Researcher: The target is a disease resistance protein from Brassicaceae: MGGICNFLSLVDVNIFNCEGLRELTFLIFAPKLRSLSVRYAEDLEDIINEEKACEGEESGIVPFPELKYLWLGGLPKLKNIYWKPLPFLCLEKISIGECPNLRKLPLDSTSGKQGENGCTIRYKDSRWIEGVKWADEATKKRFLPSCELVPLI

The starting design is a 90-residue minibinder: MEEVLRIIRKLYRSPFPDLPPGSLRLFILALDLRLYVFFTGSEEELYEIDDEEELREVFEKHGEAANPEFLKFFRSALEDLKAKRKKAER

Where does it sit?

Modeller: Binder residues 24 to 30 form a strand that pairs with the target's backbone from Ser9 to Phe16. Nearby binder loops reach target Arg34 and Tyr69, while the third helix covers target Phe7, Phe26 and Phe29. All structures and binding outcomes here are computed, and none is measured.

Researcher: What does I28N do?

Modeller: Predicted affinity is far lower. Binder Ile28 pairs with the backbone of target Asn14 and Phe16 and rests against Ile15. With asparagine, no reliable pose emerges, probably because a polar amide suits this greasy spot poorly.

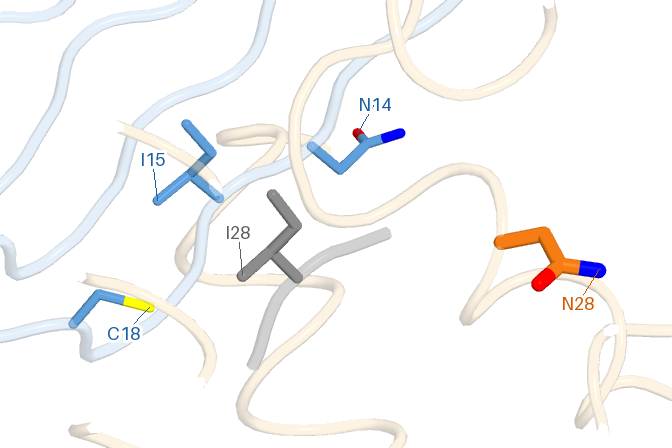
I28N beside target Asn14, Ile15 and Cys18, overlaid on the earlier pose, with the old side chain gray, the new one orange and target residues blue. In every panel, a dashed line is a polar contact in that particular model; the text goes by what most predictions agree on, which may be fewer bonds.

Researcher: And L24I with F70M?

Modeller: Predicted affinity is essentially unchanged. Isoleucine keeps the strand's backbone bonds to target Ser9 and Val11, and methionine in the third helix still meets target Phe7 and Phe26. Both substitutions preserve hydrophobic character.

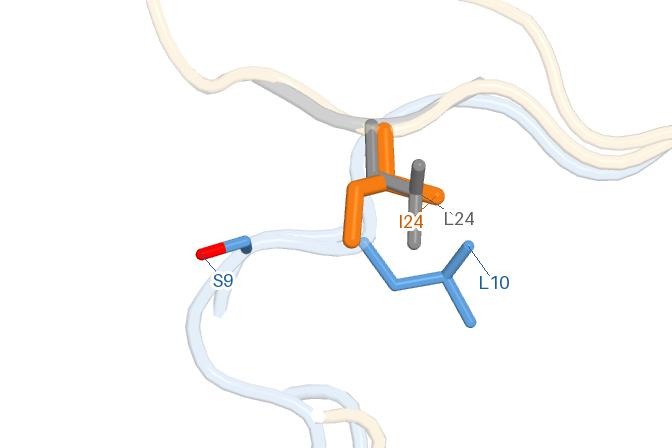
L24I beside target Ser9 and Leu10.

Researcher: What about L26K with F73H?

Modeller: The pair gives far lower predicted affinity. Binder Leu26 lies mid-strand against target Leu10 and Val13, and helical Phe73 covers a patch including target Phe26. The new design has no dependable pose. Burying lysine's charge could be costly, but either substitution may contribute.

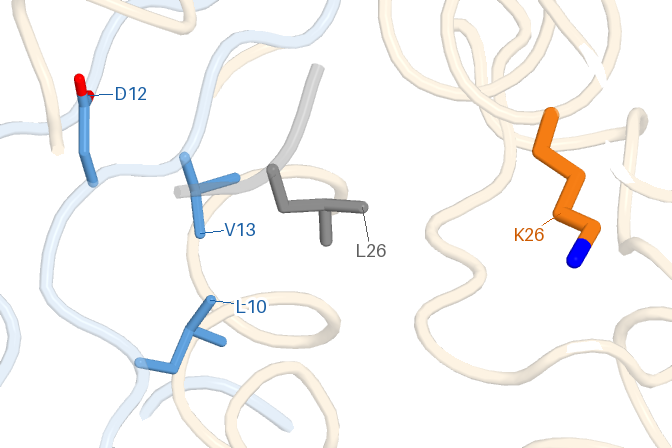
L26K beside target Leu10, Asp12 and Val13, overlaid on the earlier pose.

Researcher: And L26T alone?

Modeller: Again predicted affinity is far lower, with no clear placement. Threonine generally suits strands, but it is shorter and more polar than leucine, suggesting that target Leu10 and Val13 need hydrophobic cover.

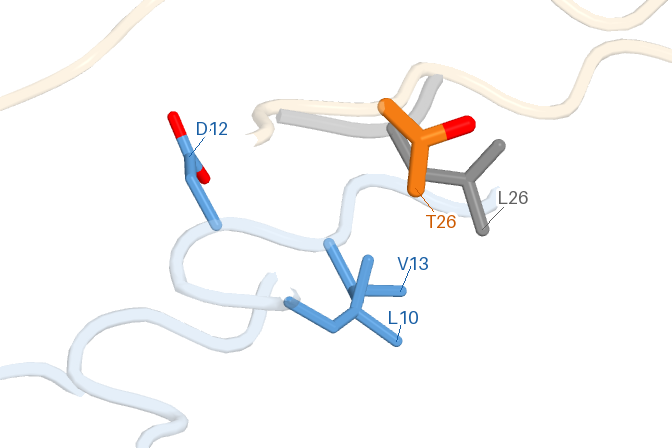
L26T beside target Leu10, Asp12 and Val13.

Researcher: How does F27K fare?

Modeller: Predicted affinity holds steady. The strand's phenylalanine lies against target Asn14 and Phe16, whereas lysine only grazes Asn14. Binder Ile28 picks up target Cys18, and some packing elsewhere is lost. The ring appears dispensable here.

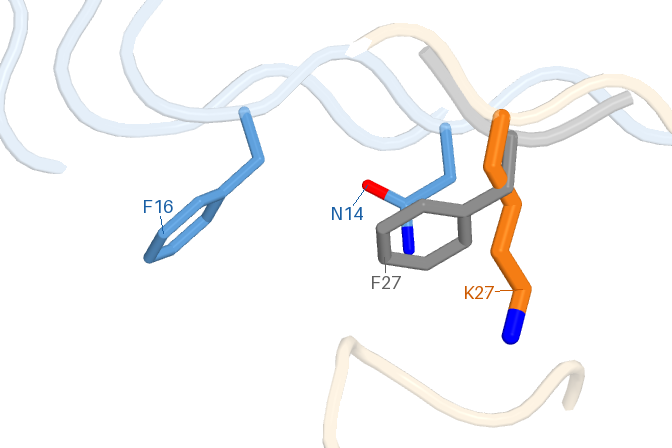
F27K beside target Asn14 and Phe16.

Researcher: What about F16H in the binder's loop?

Modeller: There is no real change in predicted affinity. Phenylalanine touches target Arg34, Ser35 and Tyr69; histidine just brushes the last two. Binder Arg25 gains a salt bridge to target Asp12 as Tyr12 loses its hydrogen bond there, perhaps an even trade.

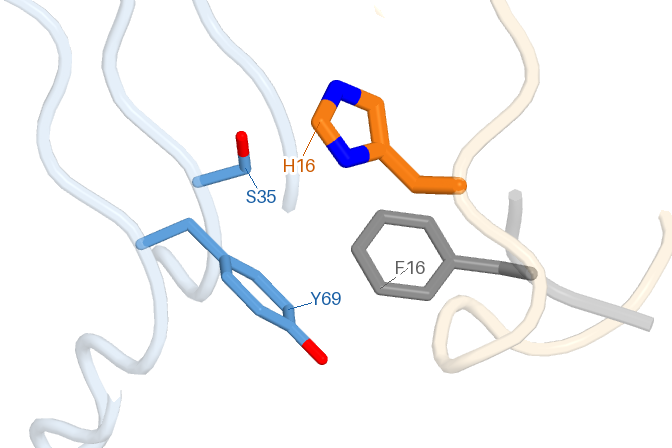
F16H beside target Ser35 and Tyr69, with the old binder overlaid on the new pose.

Researcher: And L11W?

Modeller: Predicted affinity stays level. Both side chains, on the binder's first helix, lean on target Phe16, so the larger ring finds no new packing partner.

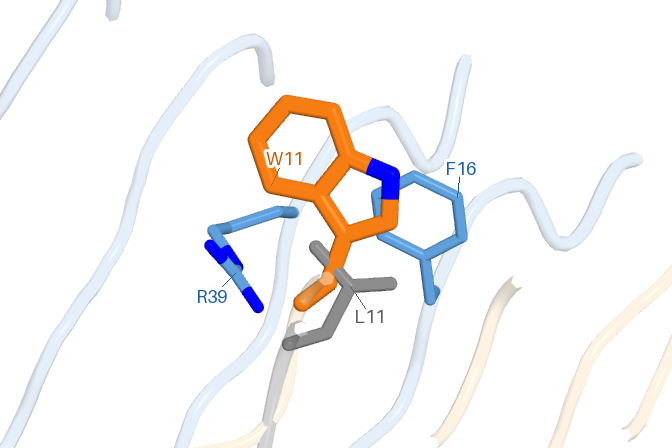
L11W beside target Phe16 and Arg39.

Researcher: What happens with L24G and E69S?

Modeller: The design has about the same predicted affinity. Glycine gives up the strand's bonds to target Ser9 and Val11, while serine keeps target Phe29 and adds a hydrogen bond to Glu58. The pose shifts and binder Leu26 pairs with Ser9, which may compensate.

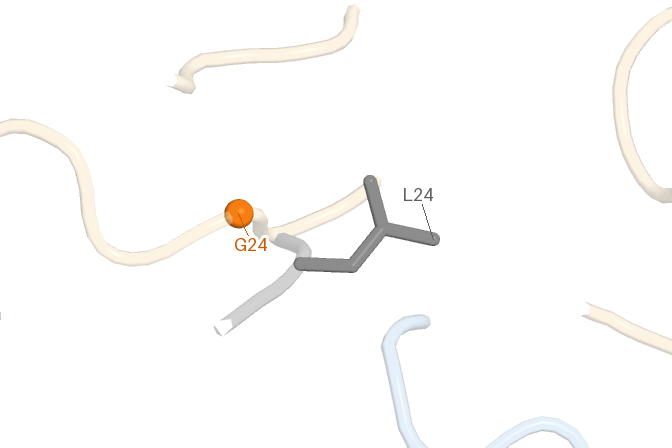
L24G, with the old binder overlaid on the new pose and no target residue close enough to draw.

Researcher: And L26N with A77L?

Modeller: Far lower affinity is predicted, and no trustworthy pose remains. Binder Ala77 sits against target Leu21, where leucine might crowd it. However, losing Leu26's hydrophobic packing could suffice, as the threonine design suggests.

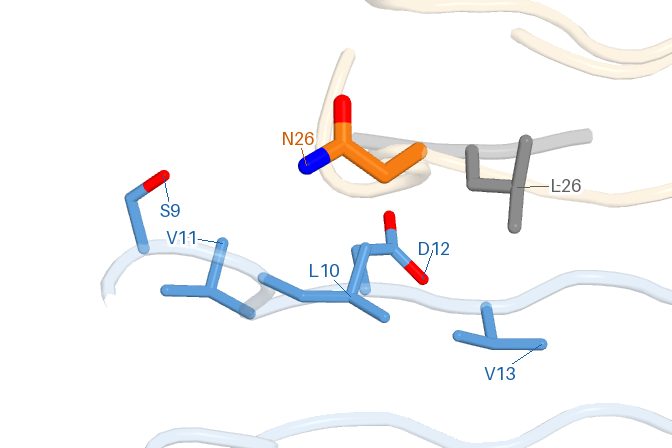
L26N beside target Ser9 through Val13, overlaid on the earlier pose.

Researcher: What does F16D give?

Modeller: Predicted affinity is comparable. Aspartate exchanges the ring's packing for a salt bridge to target Lys68, so this edge of the site seems to accept either chemistry. The starting design remains the running best.

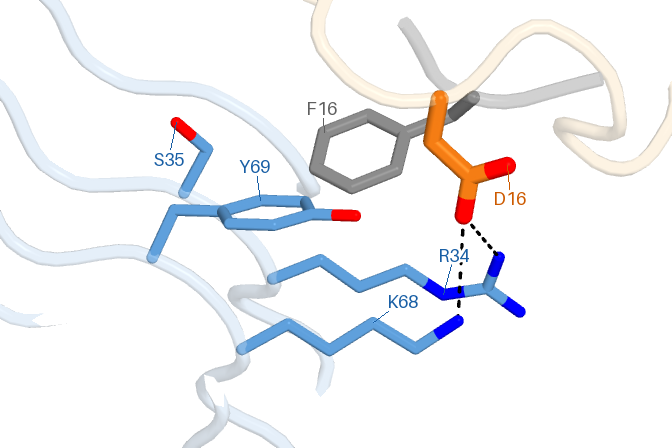
F16D beside target Arg34, Ser35, Lys68 and Tyr69.

Researcher: How about L19Y?

Modeller: Predicted affinity is higher, and this becomes the running best. In this binder loop, leucine reaches only target Val11. Tyrosine also spans Asp12 and Arg34, though binder Phe16 lets go of Arg34. A broad ring with a polar tip plausibly suits this mix of greasy and charged surface.

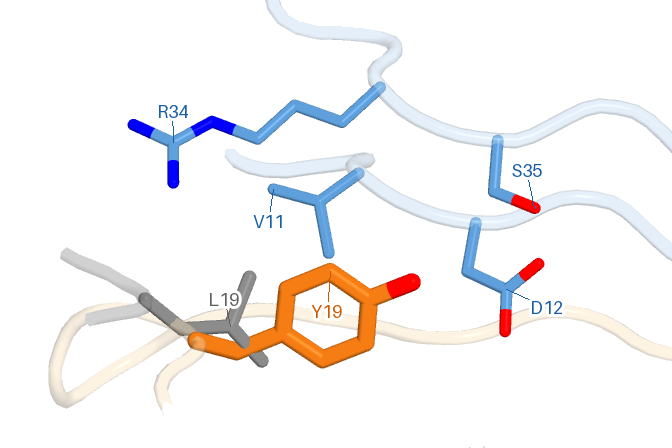
L19Y beside target Val11, Asp12, Arg34 and Ser35.

Researcher: And N67Y on top of that?

Modeller: It leaves predicted affinity about where it is. The loop's asparagine hydrogen-bonds to the backbone of target Cys5 and touches Phe7 and Phe29. Tyrosine extends the bonding to Asn6 and Phe7, while binder Glu64 loses its packing on target Leu8. The contacts don't explain the lack of gain, and Asn67 stays.

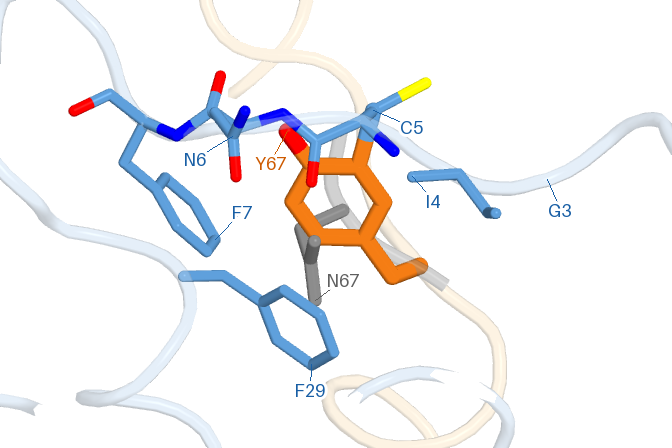
N67Y beside target Gly3 through Phe7 and Phe29.

Researcher: What about F16E with F73A?

Modeller: Predicted affinity is far higher, so both join L19Y in the running best. Glutamate keeps the contact with target Tyr69 and forms salt bridges to Arg34 and Lys68, perhaps because it reaches farther than aspartate. Phe73 lies against target Leu21, Glu23, Leu24 and Phe26, whereas alanine touches only Phe26 and may let the helix settle more comfortably. Neither substitution appears alone, so the credit cannot be divided.

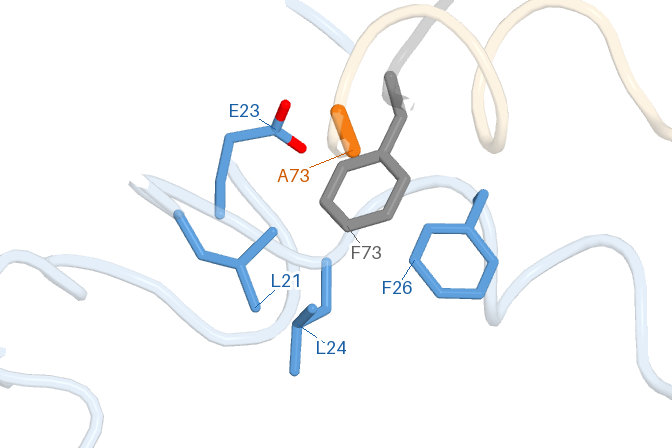
F73A beside target Leu21, Glu23, Leu24 and Phe26.

Researcher: And A30V with E69L?

Modeller: Predicted affinity hardly moves. Valine keeps the strand end's bonds to target Phe16 and Asn17 and adds packing on Asn17. Leucine removes a negative charge near target Glu58 and adds contact with Thr25. These look helpful, so the contacts leave the result unexplained. Neither is kept.

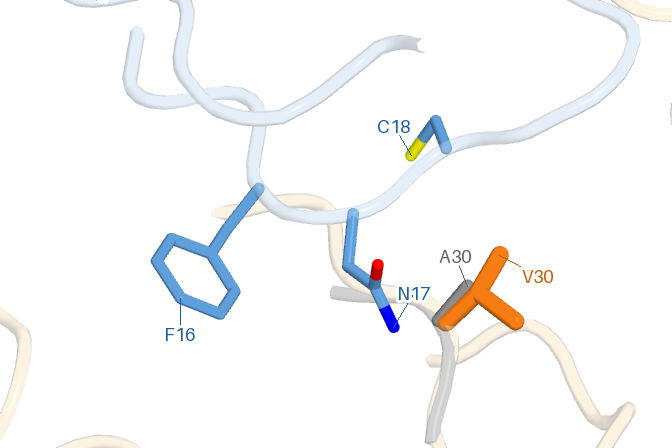
A30V beside target Phe16, Asn17 and Cys18.

Researcher: What does F70R do?

Modeller: It makes predicted affinity far lower. Binder Phe70 nestles against target Phe7 and Phe26. Arginine instead forms a salt bridge to target Glu19 in a shifted pose, and binder Asn67 loses target Cys5 and Phe7. Since methionine is tolerated, hydrophobicity seems to matter more than the ring itself.

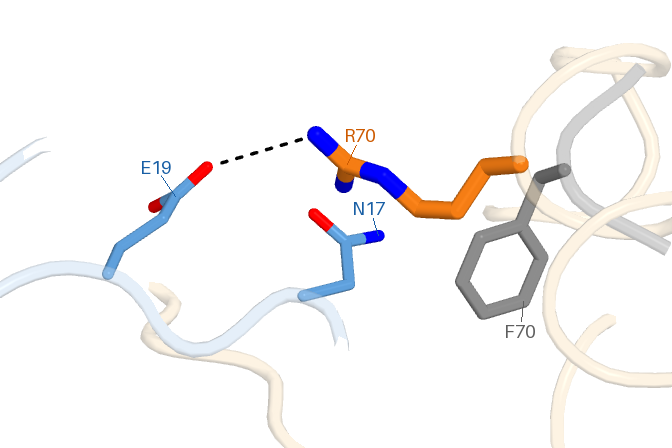
F70R beside target Asn17 and Glu19, with the old binder overlaid on the new pose.

Researcher: And R13L with F27S?

Modeller: Predicted affinity is lower. The loop's Arg13 skims target Asn14, and leucine makes no lasting contact. Serine loses the ring's packing on target Phe16 and Asn14, and binder Tyr12 loses its hydrogen bond to target Asp12. Lysine at 27 is tolerated in an earlier design, so losing the ring may not be the whole cause.

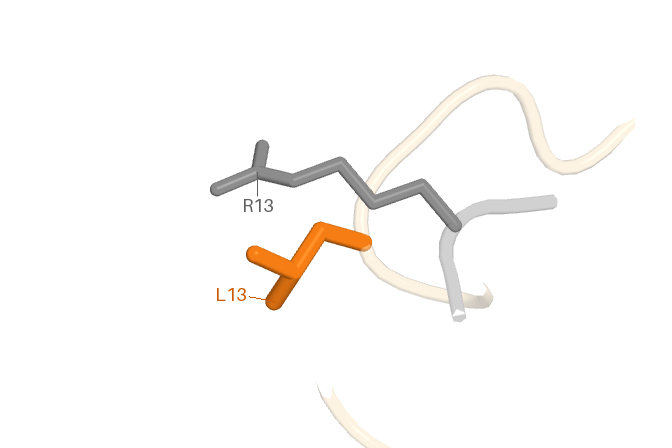
R13L, with no target residue close enough to draw.

Researcher: Which design is best overall?

Modeller: The one carrying F16E, L19Y and F73A, with far higher predicted affinity than the start and a confidently modelled interface: MEEVLRIIRKLYRSPEPDYPPGSLRLFILALDLRLYVFFTGSEEELYEIDDEEELREVFEKHGEAANPEFLKAFRSALEDLKAKRKKAER

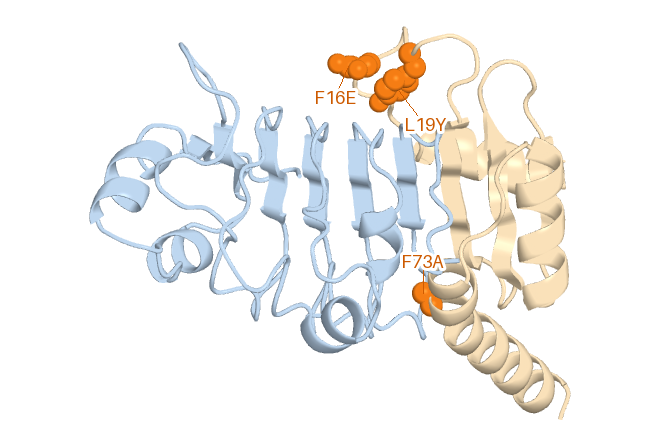
The final complex, with the target pale blue, the binder pale orange and side chains that differ from the start as orange spheres.

Researcher: So what does this target want from a binder?

Modeller: The predictions favor a strand paired along target Ser9 to Phe16, with hydrophobic side chains at binder positions 26 and 28, and another at 70 against target Phe7 and Phe26. They favor tyrosine at 19 across target Val11, Asp12 and Arg34, and glutamate at 16 facing target Arg34 and Lys68, combined with a small alanine at 73. Binder positions 11, 24, 30, 67 and 69 look more forgiving, though extra bulk brings no predicted gain. They argue against polar or charged residues at 26, 28 and 70, even where a salt bridge is on offer, and against combining R13L with F27S.